Nanobody design against a Leminorella type VI secretion protein

A tryptophan stands out at this site on a type VI secretion protein from Leminorella. It sits in a hydrophobic strand, with a lysine-rich helix and several loops nearby. The binder is a 126-residue nanobody. All structures and binding outcomes here are computed, and none has been measured.

Target: MRLVKRTATISLFVALMTGCSLLPGVRMNNLEYSVTPKANEGEPILVDFVAVEGGRLTAQLEHYTSEQWFKEKSDLLKKNAKGLIVWPIVVRPGTSVTLRNVPLYGKPADNVFLFANYKSKGAHRLELERSRLIKLEFRDGDVYAVN

Starting nanobody: QVQLQESGGGLVQAGGSLTLSCAVSGLTSFFYAIGWFRQAPGKEREFVAAIPWFGDSTYYTDSVKGRFTISRDNAKNTVFLQMNSLKPEDTAVYYCAATLNYYDELYSDRELYDYWGQGTQVTVSS

Predicted complex (target, then binder):
């Protein structure tokens, strides 16, 4: 099983006595990605962005592979109608895409995961950084967050 | 509990119009699609139209393009199918269905739809 990259981001507050706070919910509002020409053996890749609210669901999904996610997705959504929001897209080999006003922006979430249904073995899971802009590379055999 | 309730079916003369409604309850995800399917006696259930929650894309089977319009009212969690210039071959039970597995090119695949209504009869007479 491939290790998932995790970034612990310490939020930096510029806090005055007037009270600054972090906005709740999904921070990603812009998404940029590129897909290599041979990604997923040349086949389209289903990609789910999963906004999760609650420590139990977060801990559960941290150990999921994309295969487990896509297999169990429907049941999990039925059981967790208020803790789990999925934004599904398709990415296609040899493309580059910029999306503004990502529809997941601002939805309730403690964490956002990405699952990509590559045919090859591996977790194909990312835990996304809490940033307004997320940049991804869908390479031949796996997806990577880039800066 | 997820429920889909169709309404607006009935008997109409050829050339007439009907509006079907699909009220969605118990589905709290913001990212789903609603599809309309129909089943004539002795035939398999076939795709008619679909609308995802996200975006302005709409999809239609060829035989209804230009005559049917699918739309939604997100505030009421209701999807509509406006059927104009109805023909006897449009006679069928019309079902609304919902999927959380909506991906572009798969909108017409009935196997992706997880929830189904009970259906509403549309009868178009000569």
């Amino acid at each position: 099983m491939r290790l998932v990259k995790r970034t612990a981001t310490i939020s930096l507050f510029v806090a005055l006595m007037t009270g600054c706070s972090l906005l709740p919910g999904v921070r990603m509002n812009n998404l940029e990605y590129s897909v290599t020409p041979k990604a997923n053996e040349g086949e389209p890749i289903l990609v789910d962005f999963v906004a999760v609210e609650g420590g139990r669901l977060t801990a559960q999904l941290e150990h999921y592979t994309s295969e487990q996610w896509f297999k169990e997705k429907s049941d999990l959504l039925k059981k967790n109608a208020k803790g789990l929001i999925v934004w599904p897209i398709v990415v296609r080999p040899g493309t580059s895409v910029t999306l503004r006003n990502v529809p997941l922006y601002g939805k309730p979430a403690d964490n956002v995961f990405l699952f990509a249904n590559y045919k090859s073995k591996g977790a194909h899971r990312l835990e996304l950084e809490r940033s307004r802009l997320i940049k991804l590379e869908f390479r031949d055999g796996d997806v990577y967050a880039v800066n | 509990q997820v429920q889909l309730q169709e309404s607006g079916g009935g008997l109409v003369q050829a050339g007439g119009s009907l509006t079907l409604s699909c009220a969605v309850s118990g589905l709290t995800s913001f990212f789903y699609a609603i599809g309309w399917f129909r089943q004539a006696p002795g035939k398999e259930r076939e795709f008619v139209a679909a609308i995802p929650w996200f975006g302005d894309s709409t999809y239609y089977t060829d035989s209804v393009k230009g005559r049917f319009t699918i739309s939604r009212d997100n505030a009421k969690n209701t999807v509509f199918l406006q059927m104009n210039s109805l023909k006897p071959e449009d006679t069928a039970v019309y079902y609304c269905a919902a999927t959380l597995n909506y991906y572009d090119e798969l909108y017409s695949d009935r196997e992706l739809y997880d929830y189904w209504g009970q259906g509403t009869q549309v009868t178009v007479s000569s």

Numbering is sequential along each chain, with no antibody scheme. Swaps are always in the nanobody, and each trial builds on and is compared with the best design so far, initially the starting sequence.

1. Note on F31N/F54G/E105D: predicted binding goes down. F31 in CDR1 lies against target I85, V86, W87, P103 and L104, F54 in CDR2 touches target P103, and E105 in CDR3 forms a salt bridge with target R92. The variant has no reliable pose, so its contacts are unknown, but losing two rings while shortening the acid may remove too much.

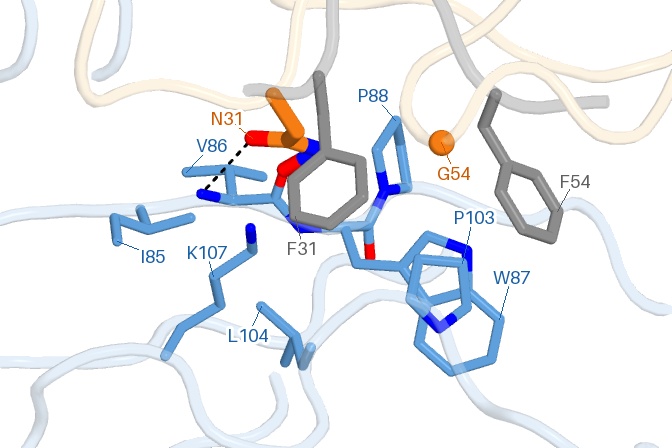
F31N and F54G near target I85, W87 and P103, with old side chains gray, new ones orange and target residues blue. Each close-up shows one of several predicted models, with close polar atoms joined by dashes; some don't hold up in repeat predictions, and the text doesn't count them.

2. Here's the takeaway for T28M/F30Y: modelled binding deteriorates. In CDR1, T28 hydrogen-bonds to the backbone of target A81, and F30 rests on target I85 and K107. Methionine lacks that hydroxyl, while tyrosine adds one beside a greasy surface. Either could explain why no clear pose emerges.

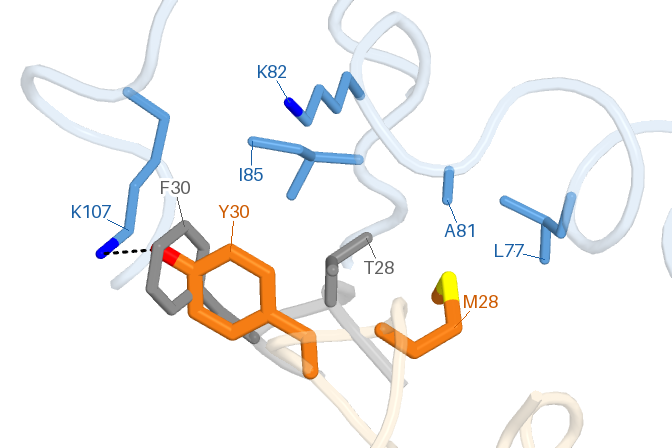
T28M and F30Y near target A81, I85 and K107.

3. Checked W53Y/Y103L/Y115D in silico; looks like a downgrade. Y103 in CDR3 nestles against target L46, P88, I89 and V90 and hydrogen-bonds to target D48 and K73, which leucine's side chain cannot do. Y115 leans on target K78, while W53 has no lasting contact. The placement becomes uncertain, with Y103L my main suspect.

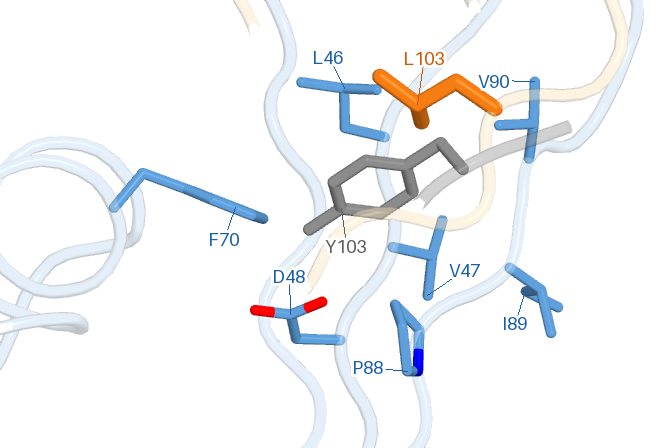
Y103L among target L46, D48, P88 and V90.

4. Note on L100F/Y102D/Y103R: expected binding drops. In CDR3, L100 touches target L77 and bonds through its backbone to target K73, while Y102 grazes target P88. Arginine at 103 could in principle pair with target D48, but it brings charge into a largely hydrophobic pocket beside a lysine. No dependable pose results.

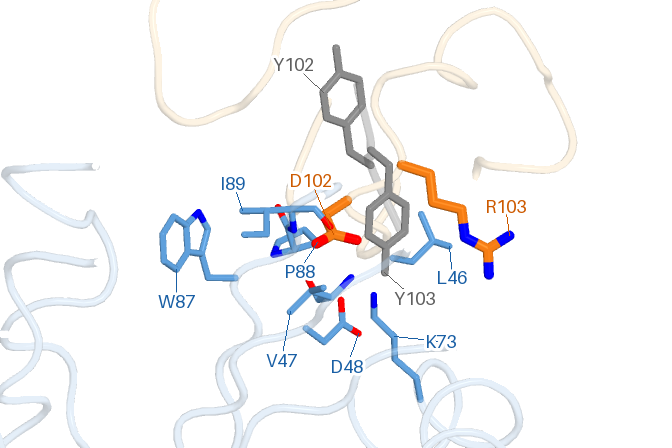
Y103R and Y102D overlaid on the earlier pose, near target D48, K73 and P88.

5. The takeaway for F54W/Y103F: predicted binding weakens. Both positions stay aromatic, yet the model cannot settle on a pose. Phenylalanine lacks the hydroxyl that can bond to target D48 and K73, though the larger ring at 54, next to target P103, might also be responsible.

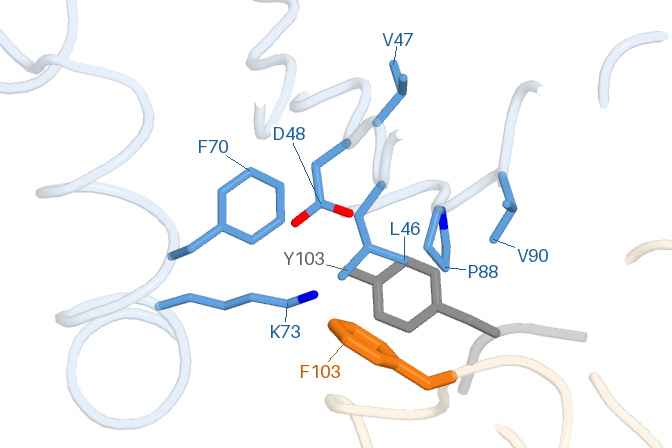
Y103F near target D48, K73 and P88.

6. Checked F30L/N101H/E105K in silico; it comes out worse. Leucine offers less surface to target I85, histidine changes the geometry of N101's hydrogen bonds to target K73 and S74, and lysine puts a like charge opposite target R92. With no trustworthy pose, these possible costs cannot be separated.

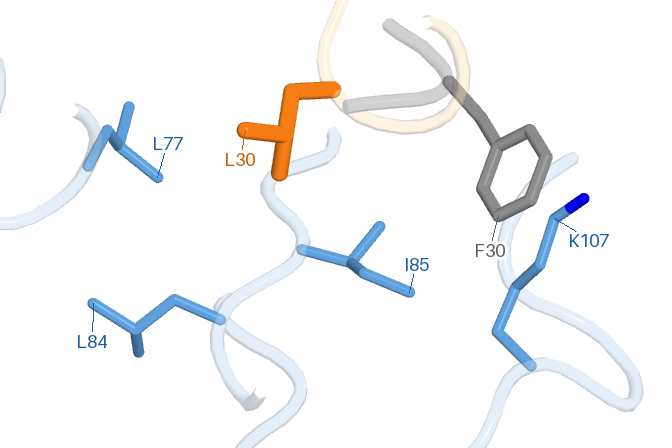
F30L beside target I85 and K107.

7. Note on N101D/Y103M: computed binding goes down. Aspartate looks reasonable next to target K73, but methionine supplies neither the ring nor the hydroxyl of Y103. The pose is unresolved, perhaps because both residues that bond to that lysine through their side chains change together.

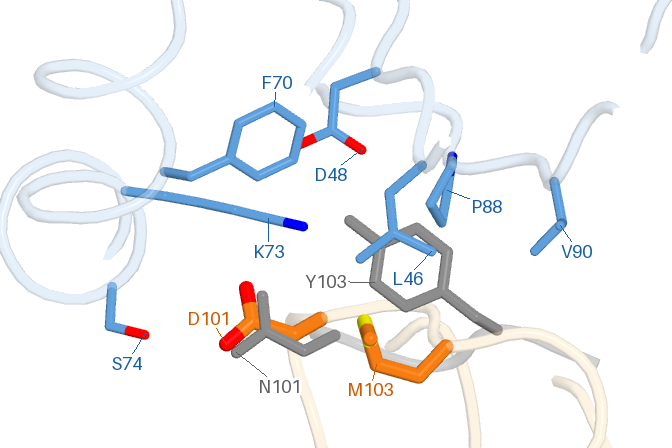
N101D and Y103M overlaid on the earlier pose, near target D48, K73 and S74.

8. Here's the takeaway for F54L/Y102Q/Y103F: modelled binding deteriorates. The rings touching target P103 and P88 go, along with the hydroxyl at 103, and no firm placement remains. Y103F is shared with trial 5, which suggests the hydroxyl matters without proving it.

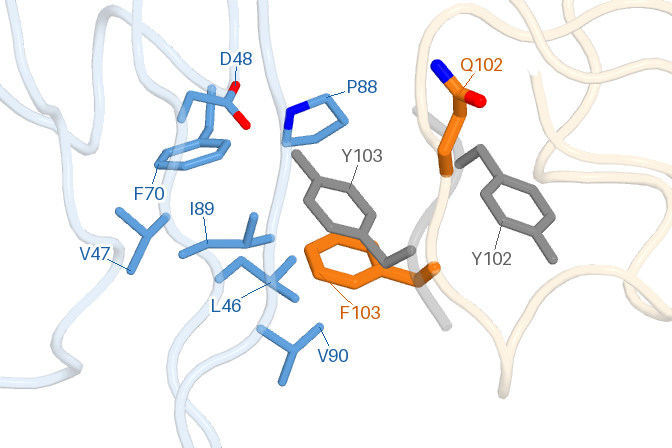
Y102Q and Y103F overlaid on the earlier pose, near target D48, P88 and V90.

9. Checked N101Q/Y103L in silico; looks like a step down. Glutamine keeps the amide but may overshoot target K73 and S74, and leucine again cannot hydrogen-bond to target D48. The model finds no convincing arrangement.

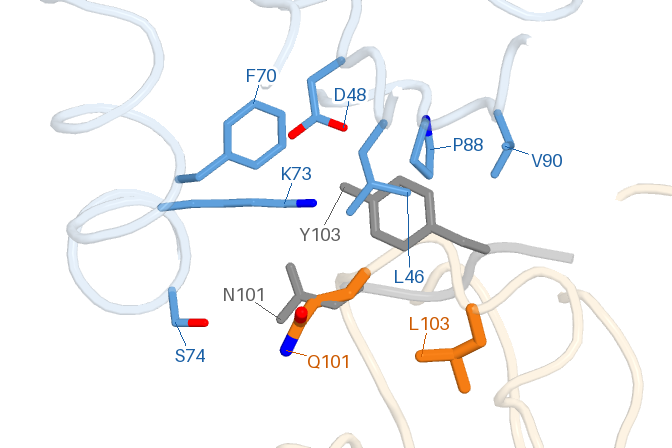
N101Q and Y103L overlaid on the earlier pose, near target D48, K73 and S74.

10. Note on F54P/L100K/N101D: predicted binding falls. Y103 is untouched, but the pose is still unreliable. Lysine replaces a hydrophobic contact with target L77 and brings positive charge toward a lysine-rich helix, while proline removes a ring and may distort CDR2.

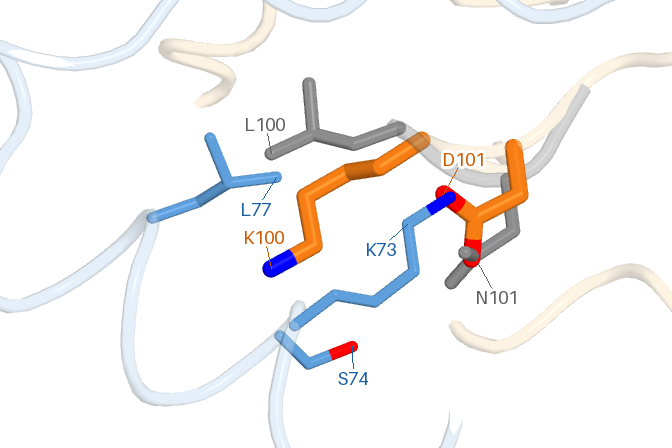
L100K and N101D near target K73, S74 and L77.

11. The takeaway for T28S/F31N/D104E: predicted binding improves greatly, and this becomes the best design so far. The nanobody shifts. N31 only brushes target L77, A81, L84 and I85, while W53 takes up much of F31's old patch, contacting target I85 and L104 and hydrogen-bonding to the backbone of target V86. S28 still touches target A81 but without T28's hydrogen bond, and E104 loses D104's faint contact with target V90 and R92.

Removing the ring at 31 may allow a better seating, though no swap is isolated. F31N also appears in trial 1, so its companions evidently matter.

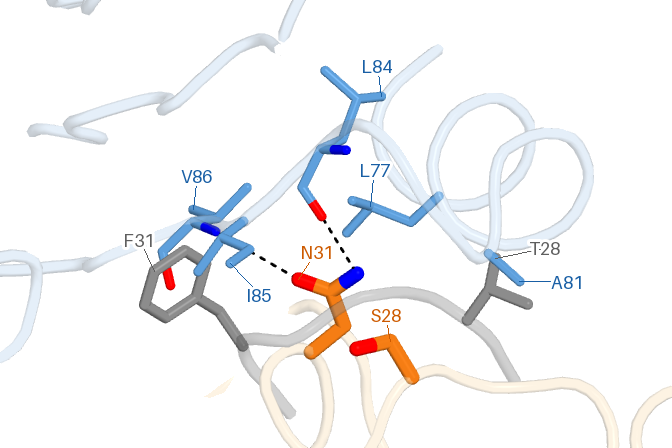
T28S and F31N near target A81, L84 and I85, with the old binder overlaid on the new pose.

12. Checked S28T/F54G in silico; looks like a major downgrade. S28 sits against target A81, and F54 now covers target W87, P88 and P103. Glycine gives up that ring packing, a likely reason the pose is no longer clear, though the added methyl at 28 could contribute.

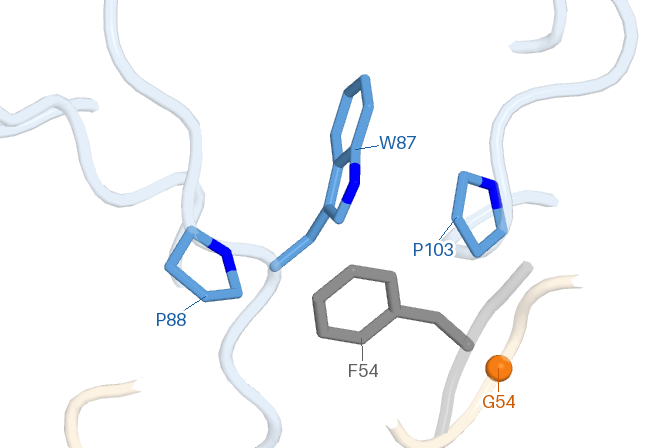
F54G beside target W87, P88 and P103.

13. Note on W53G/T99I: predicted binding goes up, and both swaps carry forward. W53 gives up its packing on target I85, W87, P103, L104 and K107 and its bond to target V86. Neither G53 nor position 99, before or after, holds a steady contact. F30 now reaches target P103 and L104, and Y103 gains contact with target I89. The N101 bond to target S74 and the E105 salt bridge to target R92 disappear. Contacts alone don't explain the gain, but glycine may give neighboring rings room.

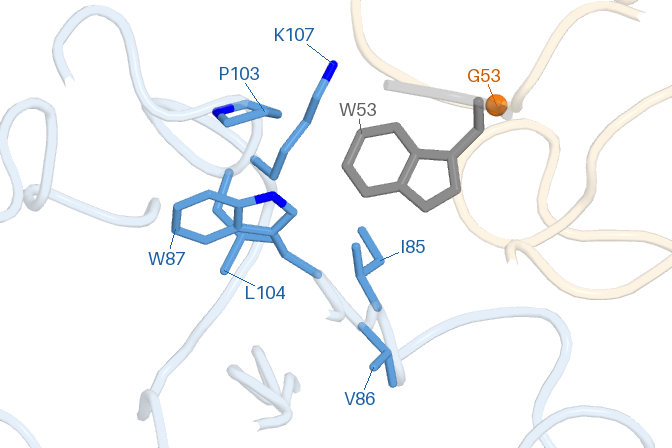
W53G near target I85, W87 and L104.

14. Here's the takeaway for N31Y/A33F: modelled binding deteriorates sharply. By now N31 hydrogen-bonds to the backbone of target L84 and V86, a good job for a small amide along a strand. A33 has no regular target contact. Two added rings probably break those bonds or crowd CDR1, and no credible pose survives.

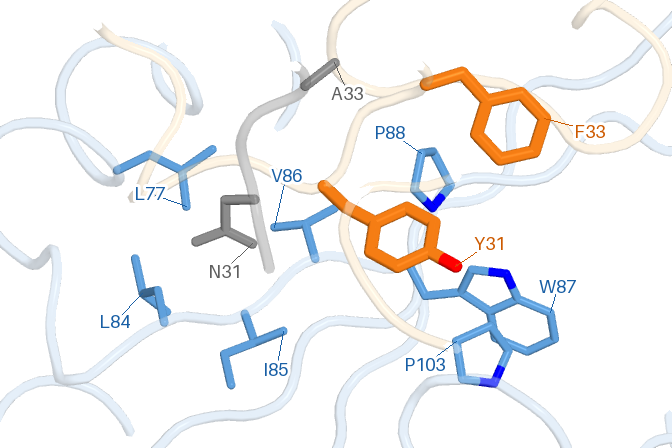
N31Y and A33F near target L84, V86 and W87.

15. Checked F54H/Y103T/E104L in silico; it comes out far worse. Histidine is more polar against target W87 and its flanking prolines, threonine is probably too short to reach target D48 and K73, and leucine removes an acid that skims target R92. The placement is too uncertain to assign blame.

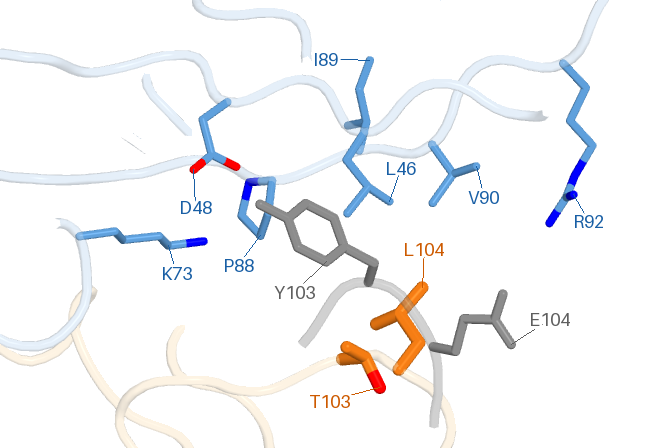
Y103T and E104L overlaid on the earlier pose, near target D48, K73 and R92.

16. Note on S28T/N31F: expected binding goes down steeply, and the pose is ill-defined. Both swaps restore starting residues. S28 only lightly touches target A81 and I85, so the likelier cost is losing N31's bonds to the backbone of target L84 and V86. That fits trial 14, although S28T also features in trial 12.

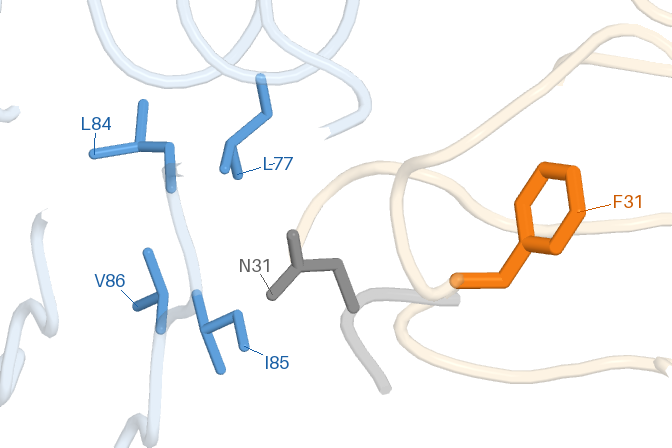
N31F overlaid on the earlier pose, near target L84 and V86.

17. The takeaway for P52S/L112K: predicted binding improves, and both swaps are kept. Neither position, in CDR2 and CDR3 respectively, holds a target contact before or after, yet the pose shifts. F54 gains target I85 and V86 and leaves P88, N31 gains target L77, and F30 lets go of target P103 and L104. The effect is presumably indirect, perhaps through a more flexible CDR2.

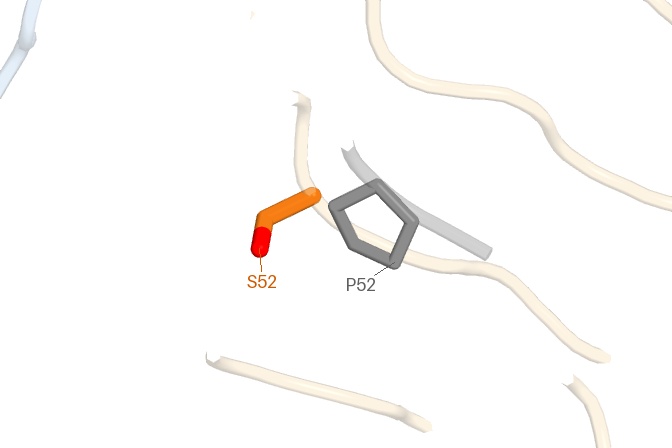
P52S, with no target residue close enough to be drawn.

The best design overall comes from trial 17 and carries T28S/F31N/P52S/W53G/T99I/D104E/L112K. It is predicted to bind far better than the start, with a confidently modelled interface.

Final nanobody: QVQLQESGGGLVQAGGSLTLSCAVSGLSSFNYAIGWFRQAPGKEREFVAAISGFGDSTYYTDSVKGRFTISRDNAKNTVFLQMNSLKPEDTAVYYCAAILNYYEELYSDREKYDYWGQGTQVTVSS

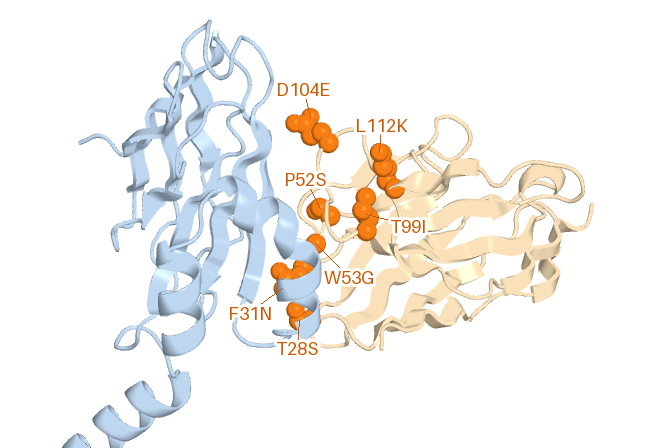
The final complex, with the target pale blue, the binder pale orange and side chains that differ from the start as orange spheres.

So what does this target want? The predictions favor tyrosine at binder position 103, with its ring against target L46, P88 and V90 and hydrogen bonds to target D48 and K73. They favor phenylalanine at 54, covering target I85, V86, W87, P103, L104 and K107, with F30 alongside on target I85 and K107. At 31 they favor a small amide that bonds to the backbone of target L84 and V86.

Around that core, S28 hydrogen-bonds to the backbone of target A81, E104 forms a salt bridge with target R92, and Y115 hydrogen-bonds to target K78. L100 rests on target S74 and K78, Y102 on target P88, and D56 on target P103.

The predictions disfavor replacing Y103 or F54, or putting a ring back at 31 once the pose has shifted. Extra bulk is no guarantee either, since the favored design has glycine at 53. Every trial combines swaps, so these preferences for individual positions remain inferences.